The target was the addiction module toxin RelE from the Parcubacteria group.

Target sequence: MGAWEIEFSPKAEYELSKLDPATRRRIIDKLDWFLDNFEFVNHESLKGEYGEFCKFRVGKMRIFYRIDYVINKIKIEYLDPRDKAYR

Starting antibody Fv, numbered sequentially along each chain: VH: QVQLQESGPGLVKPSQTLSLTCSFSGFTSTISVYEIGWIRQPSGKGLEWLAHIFSFGIAYYNPSLKSRLTISKDTSKNQVSLKITSVTAADTAVYFCARFSLSKKSKESWGQGTLVTVSS VL: DIQMTQSTSSLSASVGDRVTITCRASQSVDEFANWYQQKPGKAVKLLIYWADNLQSGVPSRFSGSGSGTDYTLTISSLQQEDFATYFCQQEYSEPLTFGQGTKLEIK

The two are predicted to dock like this:
């Protein structure tokens, strides 16, 4: 079983930094769970103009990511603190 | 394991700038983001959070001291620095750095602390 | 700013006792409250995070509870090495704030 790692894009890092501490910890805690369960999660691609991203949710937050299966990296590209980010 | 060690001047005269360095080492997590923070404790008093900085360089400061504080990192040396300008006797304290755990898989670790005395 | 208040500054107990230390936040911290142990000459140690989660390597006699504004640390059977000062802390919002501490003395 290959080890998966999570890397944040510069945009995602900035968005994470703007969140309150409680919300940041909730997101990272869910990402730890996501890593442990990565190979069992159904990774649904977005449709249309967003088709290059997958997403999942942490409460009201949506996390948009890409998967690099060659190096076992999950790239967090965007955090959506509200329903309207990236629409 | 993350290991942290504070380095500071011991004694600083009033009105000068206090400079502290946190050197850290340890294992990287599977999630690349971390925070290093500074906390102080005056003798016989409680703990006061001063600032923290993310692995990617964005920093937050305690508003009560914000105008006097600067936190910065040197990624190449695994060091985080804190400067406090215009010090007074009220800044006499033990200063700790800590790596705050963003993840249940990462243990939060604190340094042993370094005493800084502000005295003429 | 959220104030964390520990109403008891000092507490004496015997080995084997059950000890409870309390902390009140000035507003709800939504269970983002932590407990720390400080012993002279040693690094500050996280015991409990997010109200009731035991940090890795901390003995199971330590536990936490609470919600909203009221939080507690419990030591179920006090040991001689538990002589220390205990701090609560909130991480619900910046600035992060600590209680003033409760010094636990072993009789």
């Amino acid at each position: 079983m290959g080890a998966w790692e999570i890397e944040f894009s510069p945009k995602a890092e900035y968005e994470l930094s703007k969140l309150d501490p409680a919300t940041r910890r909730r997101i990272i805690d869910k990402l730890d769970w996501f890593l442990d369960n990565f190979e069992f999660v159904n990774h649904e691609s977005l449709k249309g103009e967003y088709g290059e991203f997958c997403k999942f949710r942490v409460g009201k937050m949506r996390i948009f990511y890409r998967i690099d299966y060659v190096i076992n990296k999950i790239k967090i590209e965007y955090l959506d603190p509200r329903d309207k980010a990236y629409r | 394991q993350v290991q942290l060690q504070e380095s500071g001047p011991g004694l600083v005269k009033p009105s000068q700038t206090l400079s502290l360095t946190c050197s850290f080492s340890g294992f990287t997590s599977t999630i690349s983001v971390y925070e290093i923070g500074w906390i102080r404790q005056p003798s016989g008093k409680g703990l006061e959070w001063l600032a923290h900085i993310f692995s990617f360089g964005i920093a937050y400061y305690n508003p009560s001291l914000k105008s006097r504080l600067t936190i910065s990192k040197d990624t190449s040396k695994n060091q985080v620095s804190l400067k406090i300008t215009s010090v007074t006797a009220a800044d006499t304290a033990v200063y700790f750095c800590a790596r705050f755990s963003l993840s249940k898989k990462s243990k939060e670790s604190w340094g042993q602390g370094t005493l800084v005395t502000v005295s003429s | 700013d959220i104030q964390m208040t520990q109403s008891t500054s000092s507490l004496s107990a015997s080995v084997g006792d059950r000890v409870t230390i309390t902390c009140r936040a000035s507003q709800s911290v939504d269970e983002f409250a932590n407990w720390y142990q400080q012993k002279p000459g040693k690094a500050v140690k996280l015991l409990i995070y997010w109200a009731d989660n035991l940090q890795s390597g901390v003995p199971s006699r330590f536990s936490g509870s609470g919600s909203g504004t009221d939080y507690t640390l419990t030591i179920s059977s006090l040991q001689q090495e538990d002589f220390a000062t205990y701090f609560c802390q909130q991480e619900y919002s910046e600035p992060l704030t600590f209680g003033q501490g409760t010094k636990l003395e072993i009789k």

All structures here were computed, so every effect on binding is a prediction rather than a measurement.

## Candidate 1: light Leu96

Light p.Leu96Gln replaced a CDR-L3 leucine that grazed target Pro21. Once this swap was made, the predicted interaction was severely undermined, and the starting design was retained. The candidate could not be placed reliably, and so faint a contact did not explain so large a loss.

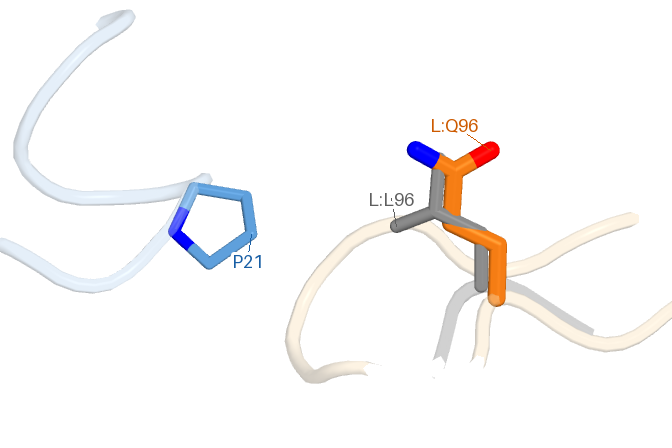
Light p.Leu96Gln overlaid on the earlier pose, with the old side chain gray, the new one orange and target Pro21 blue. Only one of the repeated predictions is pictured each time, with dashes for its possible hydrogen bonds; the text goes by what most predictions agree on, which may be fewer bonds.

## Candidate 2: heavy Ser103

Heavy p.Ser103Lys altered a CDR-H3 serine that hydrogen-bonded to target Asp32. For predicted binding, the swap was detrimental and was dropped. No dependable pose emerged. Although lysine complements aspartate's charge, it may have been too long for this spot.

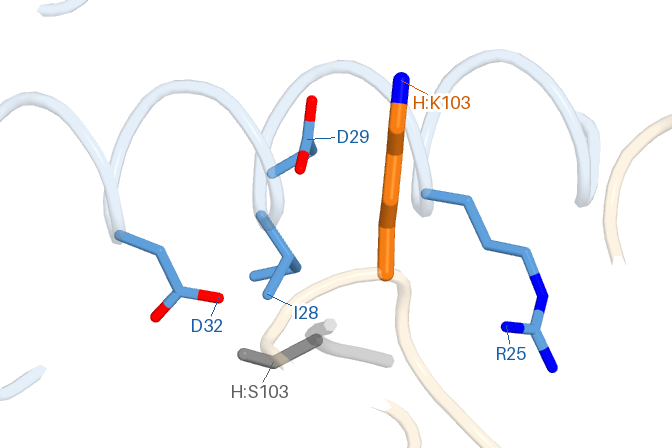
Heavy p.Ser103Lys overlaid on the earlier pose, with target Arg25, Ile28, Asp29 and Asp32.

## Candidate 3: light Glu91

Light p.Glu91Asp shortened a CDR-L3 residue that formed a salt bridge with target Arg25 and a backbone hydrogen bond with target Ala22. The verdict was a probable large impairment, so glutamate stayed. The new pose was uncertain, leaving the cause unclear.

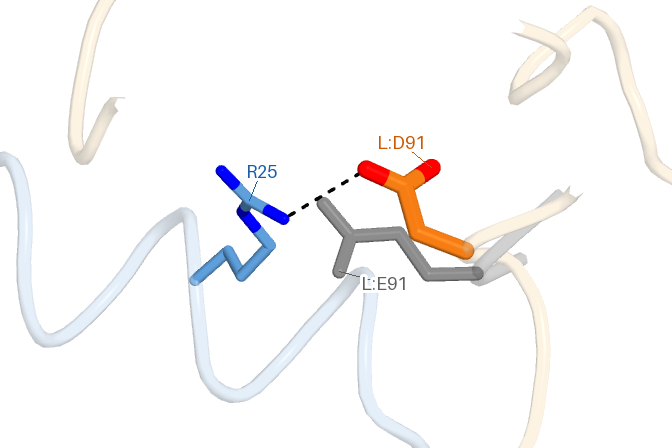
Light p.Glu91Asp beside target Arg25.

## Candidate 4: heavy Lys105

Heavy p.Lys105Gly removed a CDR-H3 side chain that lay against target Asp32 and paired with target Asp36. In this model, the binder appeared no better or worse, and lysine stayed. Glycine's backbone hydrogen-bonded to target Asp32 and heavy Ser103 gained packing, perhaps offsetting the salt bridges lost here and at heavy Lys104.

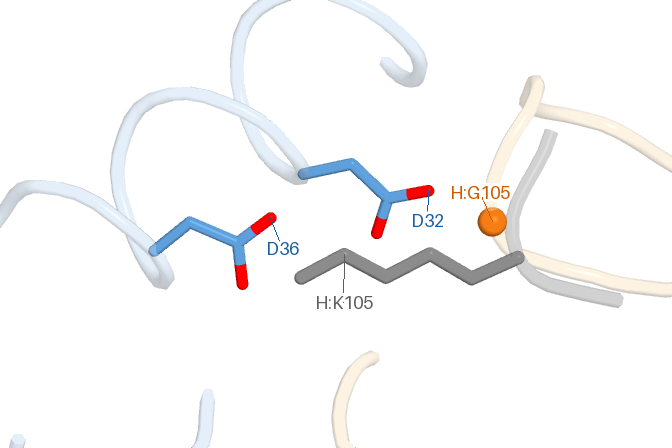
Heavy p.Lys105Gly with target Asp32 and Asp36.

## Candidate 5: light Phe32

Light p.Phe32Met replaced a CDR-L1 ring resting on target Ala22 and Arg26. With the swap made, the modelled interaction was essentially preserved, and phenylalanine remained. Methionine held only target Ala22, but new heavy-chain hydrogen bonds to target Glu13 may have compensated.

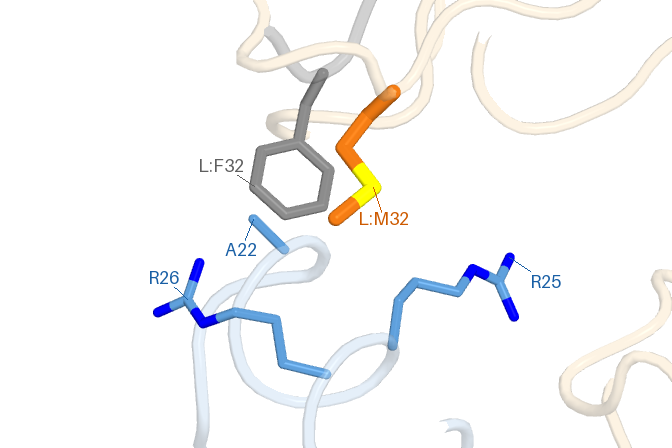
Light p.Phe32Met with target Ala22, Arg25 and Arg26.

## Candidate 6: heavy Phe56

Heavy p.Phe56Asn exchanged a CDR-H2 ring, which covered target Glu13 and Ser17, for a small amide. For predicted binding, this was beneficial, giving a new best design so far. Asparagine still met target Glu13, bonded to it through the backbone, and hydrogen-bonded to target Ser17. Heavy Ser55 and Tyr60 gained hydrogen bonds to target Glu13 and Arg87, respectively. This polar patch probably preferred a hydrogen-bonding partner to a hydrophobic cover.

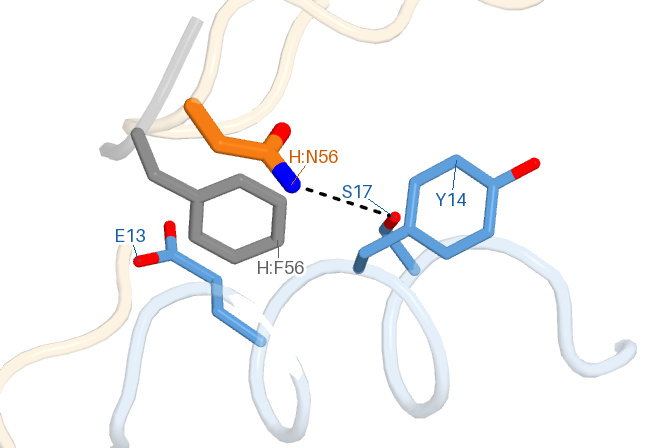
Heavy p.Phe56Asn with target Glu13, Tyr14 and Ser17.

## Candidate 7: heavy Thr30

Heavy p.Thr30Phe enlarged a CDR-H1 residue whose backbone paired with that of target Ile6. It was a probable wash and was not adopted. The backbone bond survived and the ring reached target Glu5 and Leu35, but heavy Ile31 lost contact with target Ile28, possibly cancelling the gain.

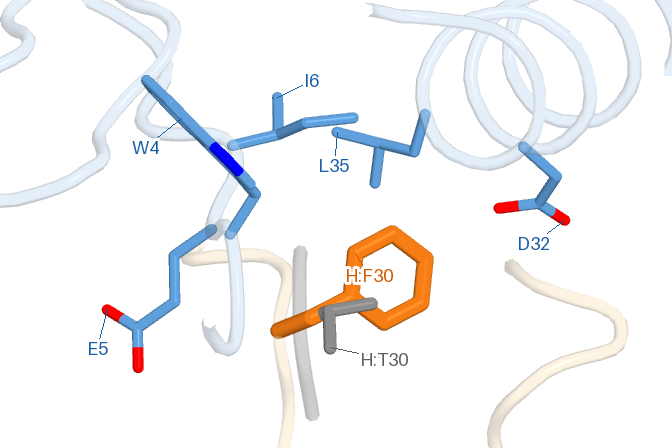
Heavy p.Thr30Phe with target Glu5, Ile6 and Leu35.

## Candidate 8: light Glu91

Light p.Glu91Asp recurred, now alongside heavy Asn56, where the glutamate's only contact was its salt bridge to target Arg25. This time modelled binding appeared no better or worse, and glutamate stayed. Aspartate kept the bridge, and heavy Glu35 also paired with that arginine. Shorter reach alone therefore seemed unlikely to explain the earlier loss: tolerance apparently depended on the surrounding design.

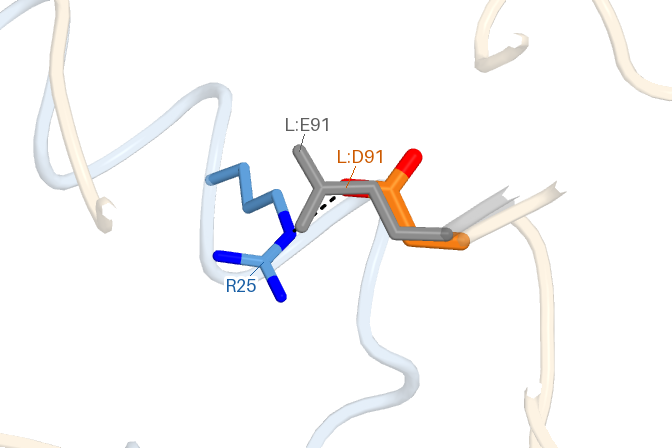
Light p.Glu91Asp near target Arg25.

## Candidate 9: heavy Ser55

Heavy p.Ser55Lys replaced a CDR-H2 serine hydrogen-bonded to target Glu13. After the swap, the predicted interaction roughly matched the best design so far, which stood. Lysine leaned on the glutamate without forming a salt bridge, suggesting that nearby opposite charges need suitable geometry to help.

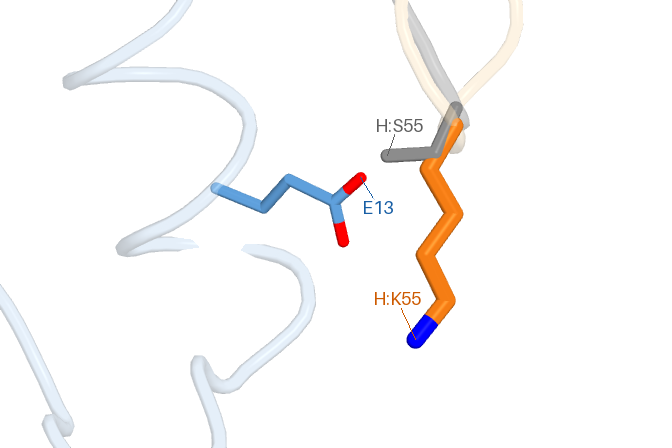
Heavy p.Ser55Lys beside target Glu13.

## Candidate 10: heavy Leu102

Heavy p.Leu102Met changed a CDR-H3 leucine seated against target Ile28. For computed binding, the swap was neutral and was set aside. Methionine only brushed target Leu16, Arg24 and Ile28, but its similar size and hydrophobicity may have sufficed.

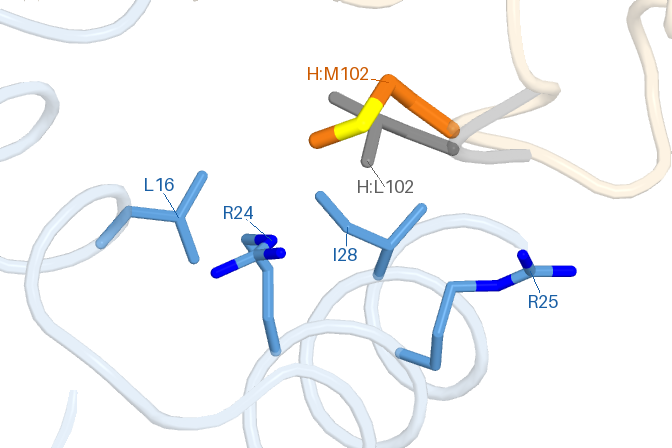
Heavy p.Leu102Met with target Leu16, Arg24, Arg25 and Ile28.

## Candidate 11: heavy Lys104

Heavy p.Lys104Arg altered a CDR-H3 residue with a salt bridge to target Asp29 and a backbone hydrogen bond to target Asp32. The prediction was a probable tie, so lysine stayed. Arginine kept both interactions, suggesting that either positive side chain could serve.

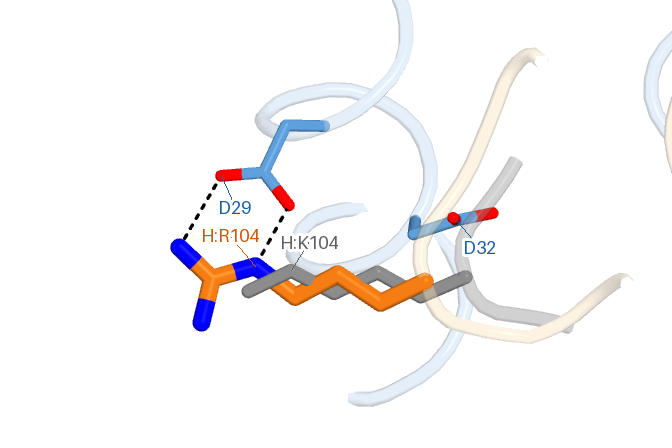
Heavy p.Lys104Arg with target Asp29 and Asp32.

## Candidate 12: light Tyr92

Light p.Tyr92Arg replaced a CDR-L3 ring touching target Ala22. In this model, binding seemed neither stronger nor weaker, and tyrosine remained. Arginine kept that contact, added a backbone hydrogen bond there, and formed a salt bridge with target Asp20. The cost of stripping water from the charges may have absorbed the benefit.

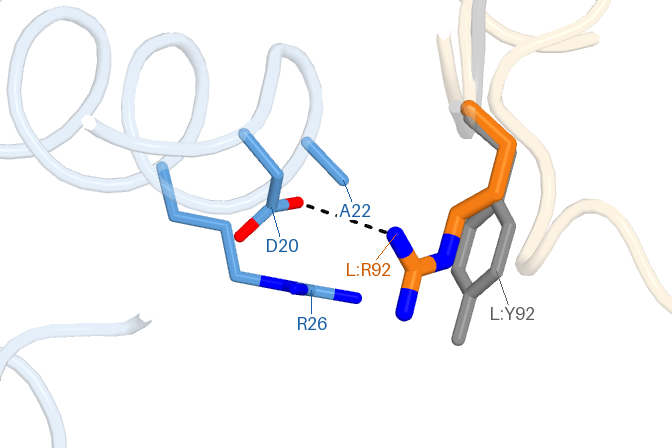
Light p.Tyr92Arg with target Asp20, Ala22 and Arg26.

## Candidate 13: light Asp30

Light p.Asp30Leu put a hydrophobic residue where a CDR-L1 aspartate had paired with target Arg26. Once it was made, the predicted interaction was undermined, and the swap was discarded. Leucine merely skimmed the arginine, so the missing salt bridge was the likely cause.

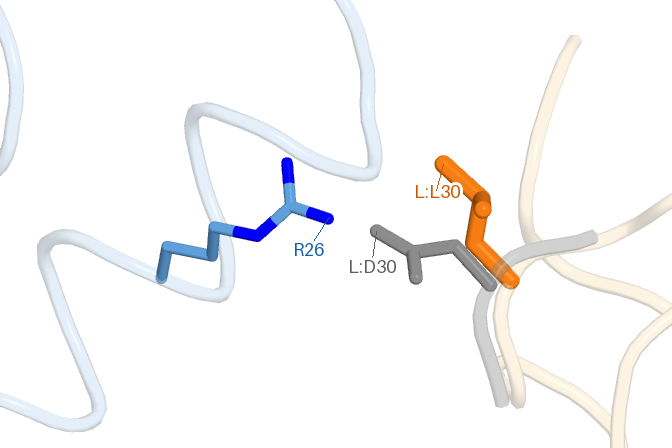
Light p.Asp30Leu beside target Arg26.

## Candidate 14: heavy Ile58

Heavy p.Ile58Thr changed a CDR-H2 isoleucine lying against target Tyr14 and Ser17. For modelled binding, the swap was beneficial, and it joined heavy Asn56 in the best design so far. Threonine touched target Ser17 and took over the hydrogen bond from heavy Asn56. Heavy Ile31 gained packing on target Leu31 and Leu35, and heavy Glu35 bridged to target Arg25, although heavy Tyr60 lost target Arg87. A small hydroxyl-bearing residue probably suited the serine, and the wider adjustments may have contributed.

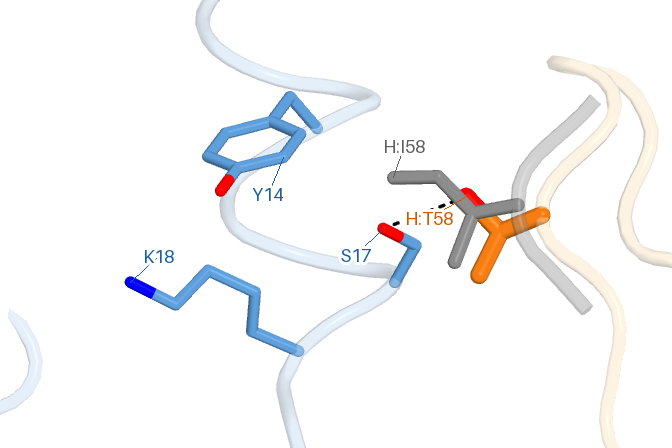
Heavy p.Ile58Thr with target Tyr14, Ser17 and Lys18.

## Candidate 15: heavy Ser106

Heavy p.Ser106Gln lengthened a CDR-H3 residue with no consistent target contact. It was a probable wash and was not carried forward. Glutamine just reached target Ile28, presumably too lightly to matter, while heavy Asn56 regained its bond to target Ser17.

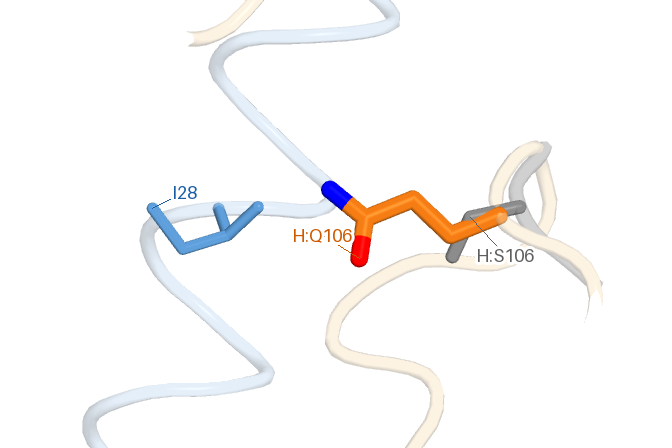
Heavy p.Ser106Gln near target Ile28.

## Candidate 16: heavy Tyr60

Heavy p.Tyr60Gln replaced a CDR-H2 tyrosine that hydrogen-bonded to the backbone of target Ser17 and both bonded to and rested on target Arg24. In this model, the swap appeared to leave the binder far worse at binding, so tyrosine stayed. Glutamine scarcely reached target Ser17, and heavy Phe54 lost contact with target Glu13 and Leu16. The rigid ring had probably positioned its hydroxyl and supported neighboring packing.

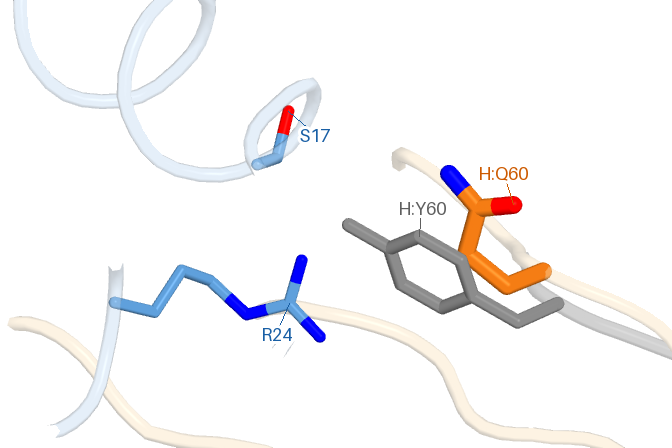
Heavy p.Tyr60Gln with target Ser17 and Arg24.

## Candidate 17: light Gln55

Light p.Gln55Arg added charge at a CDR-L2 position with no lasting target contact. With the swap made, the expected interaction was preserved, and glutamine remained. Arginine found no stable partner either, probably because it lay too far away.

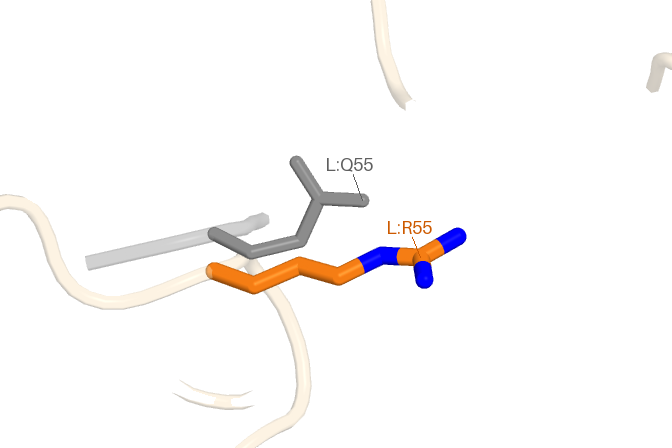
Light p.Gln55Arg, with no target residue near enough to draw.

## Candidate 18: light Ser93

Light p.Ser93Leu enlarged a CDR-L3 serine that grazed target Pro21. For predicted binding, the swap was neutral and was left out. Leucine made only glancing contact with target Asp20 and Pro21, likely burying too little surface to help.

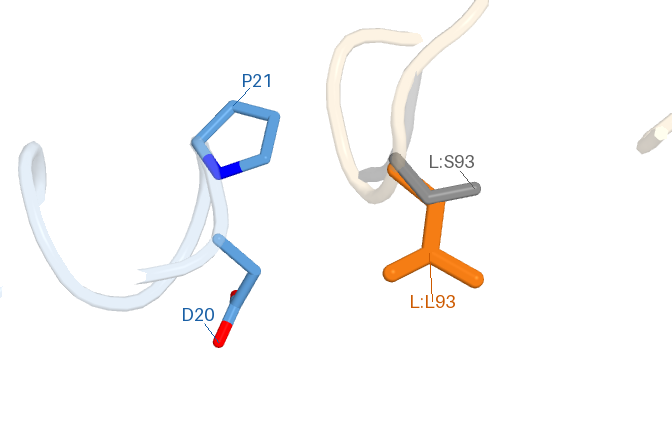
Light p.Ser93Leu with target Asp20 and Pro21.

## The resulting design

The best design overall carried heavy p.Phe56Asn/p.Ile58Thr. Its predicted binding was far better than that of the start, and its interface was modelled with moderate confidence.

Final sequence: VH: QVQLQESGPGLVKPSQTLSLTCSFSGFTSTISVYEIGWIRQPSGKGLEWLAHIFSNGTAYYNPSLKSRLTISKDTSKNQVSLKITSVTAADTAVYFCARFSLSKKSKESWGQGTLVTVSS VL: DIQMTQSTSSLSASVGDRVTITCRASQSVDEFANWYQQKPGKAVKLLIYWADNLQSGVPSRFSGSGSGTDYTLTISSLQQEDFATYFCQQEYSEPLTFGQGTKLEIK

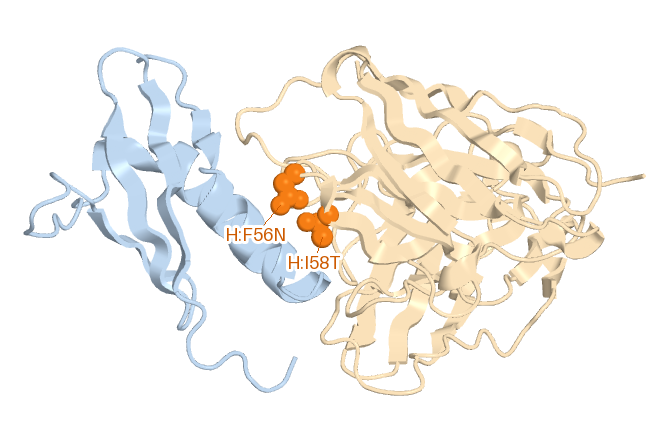
The final complex, with the target pale blue, the binder pale orange, and the heavy Asn56 and Thr58 side chains as orange spheres.

## What the predictions favored

Along the target helix bearing Glu13 and Ser17, the predictions favored small polar side chains at heavy positions 56 and 58, together with the ring and hydroxyl of heavy Tyr60 spanning target Ser17 and Arg24.

Acidic residues met the target's arginines: light Asp30 paired with target Arg26, light Glu91 with target Arg25, light Glu94 with target Arg24, and heavy Glu35 with the latter two. Heavy Ser103, Lys104 and Lys105 faced the acidic target residues Asp29, Asp32 and Asp36, although the heavy Lys105 side chain appeared dispensable.

Heavy Thr30 and Ser32 paired through their backbones with the target strand at Ile6. Heavy Ile31, Val33 and Phe54 and light Trp50 supplied hydrophobic and aromatic packing, though no swap tested those residues.

Extra bulk or charge at the margins brought no predicted gain. The predictions argued against glutamine at heavy position 60, lysine at heavy position 103 and a hydrophobic replacement for light Asp30. At light position 91 they favored keeping glutamate, since aspartate was tolerated in only one of two backgrounds.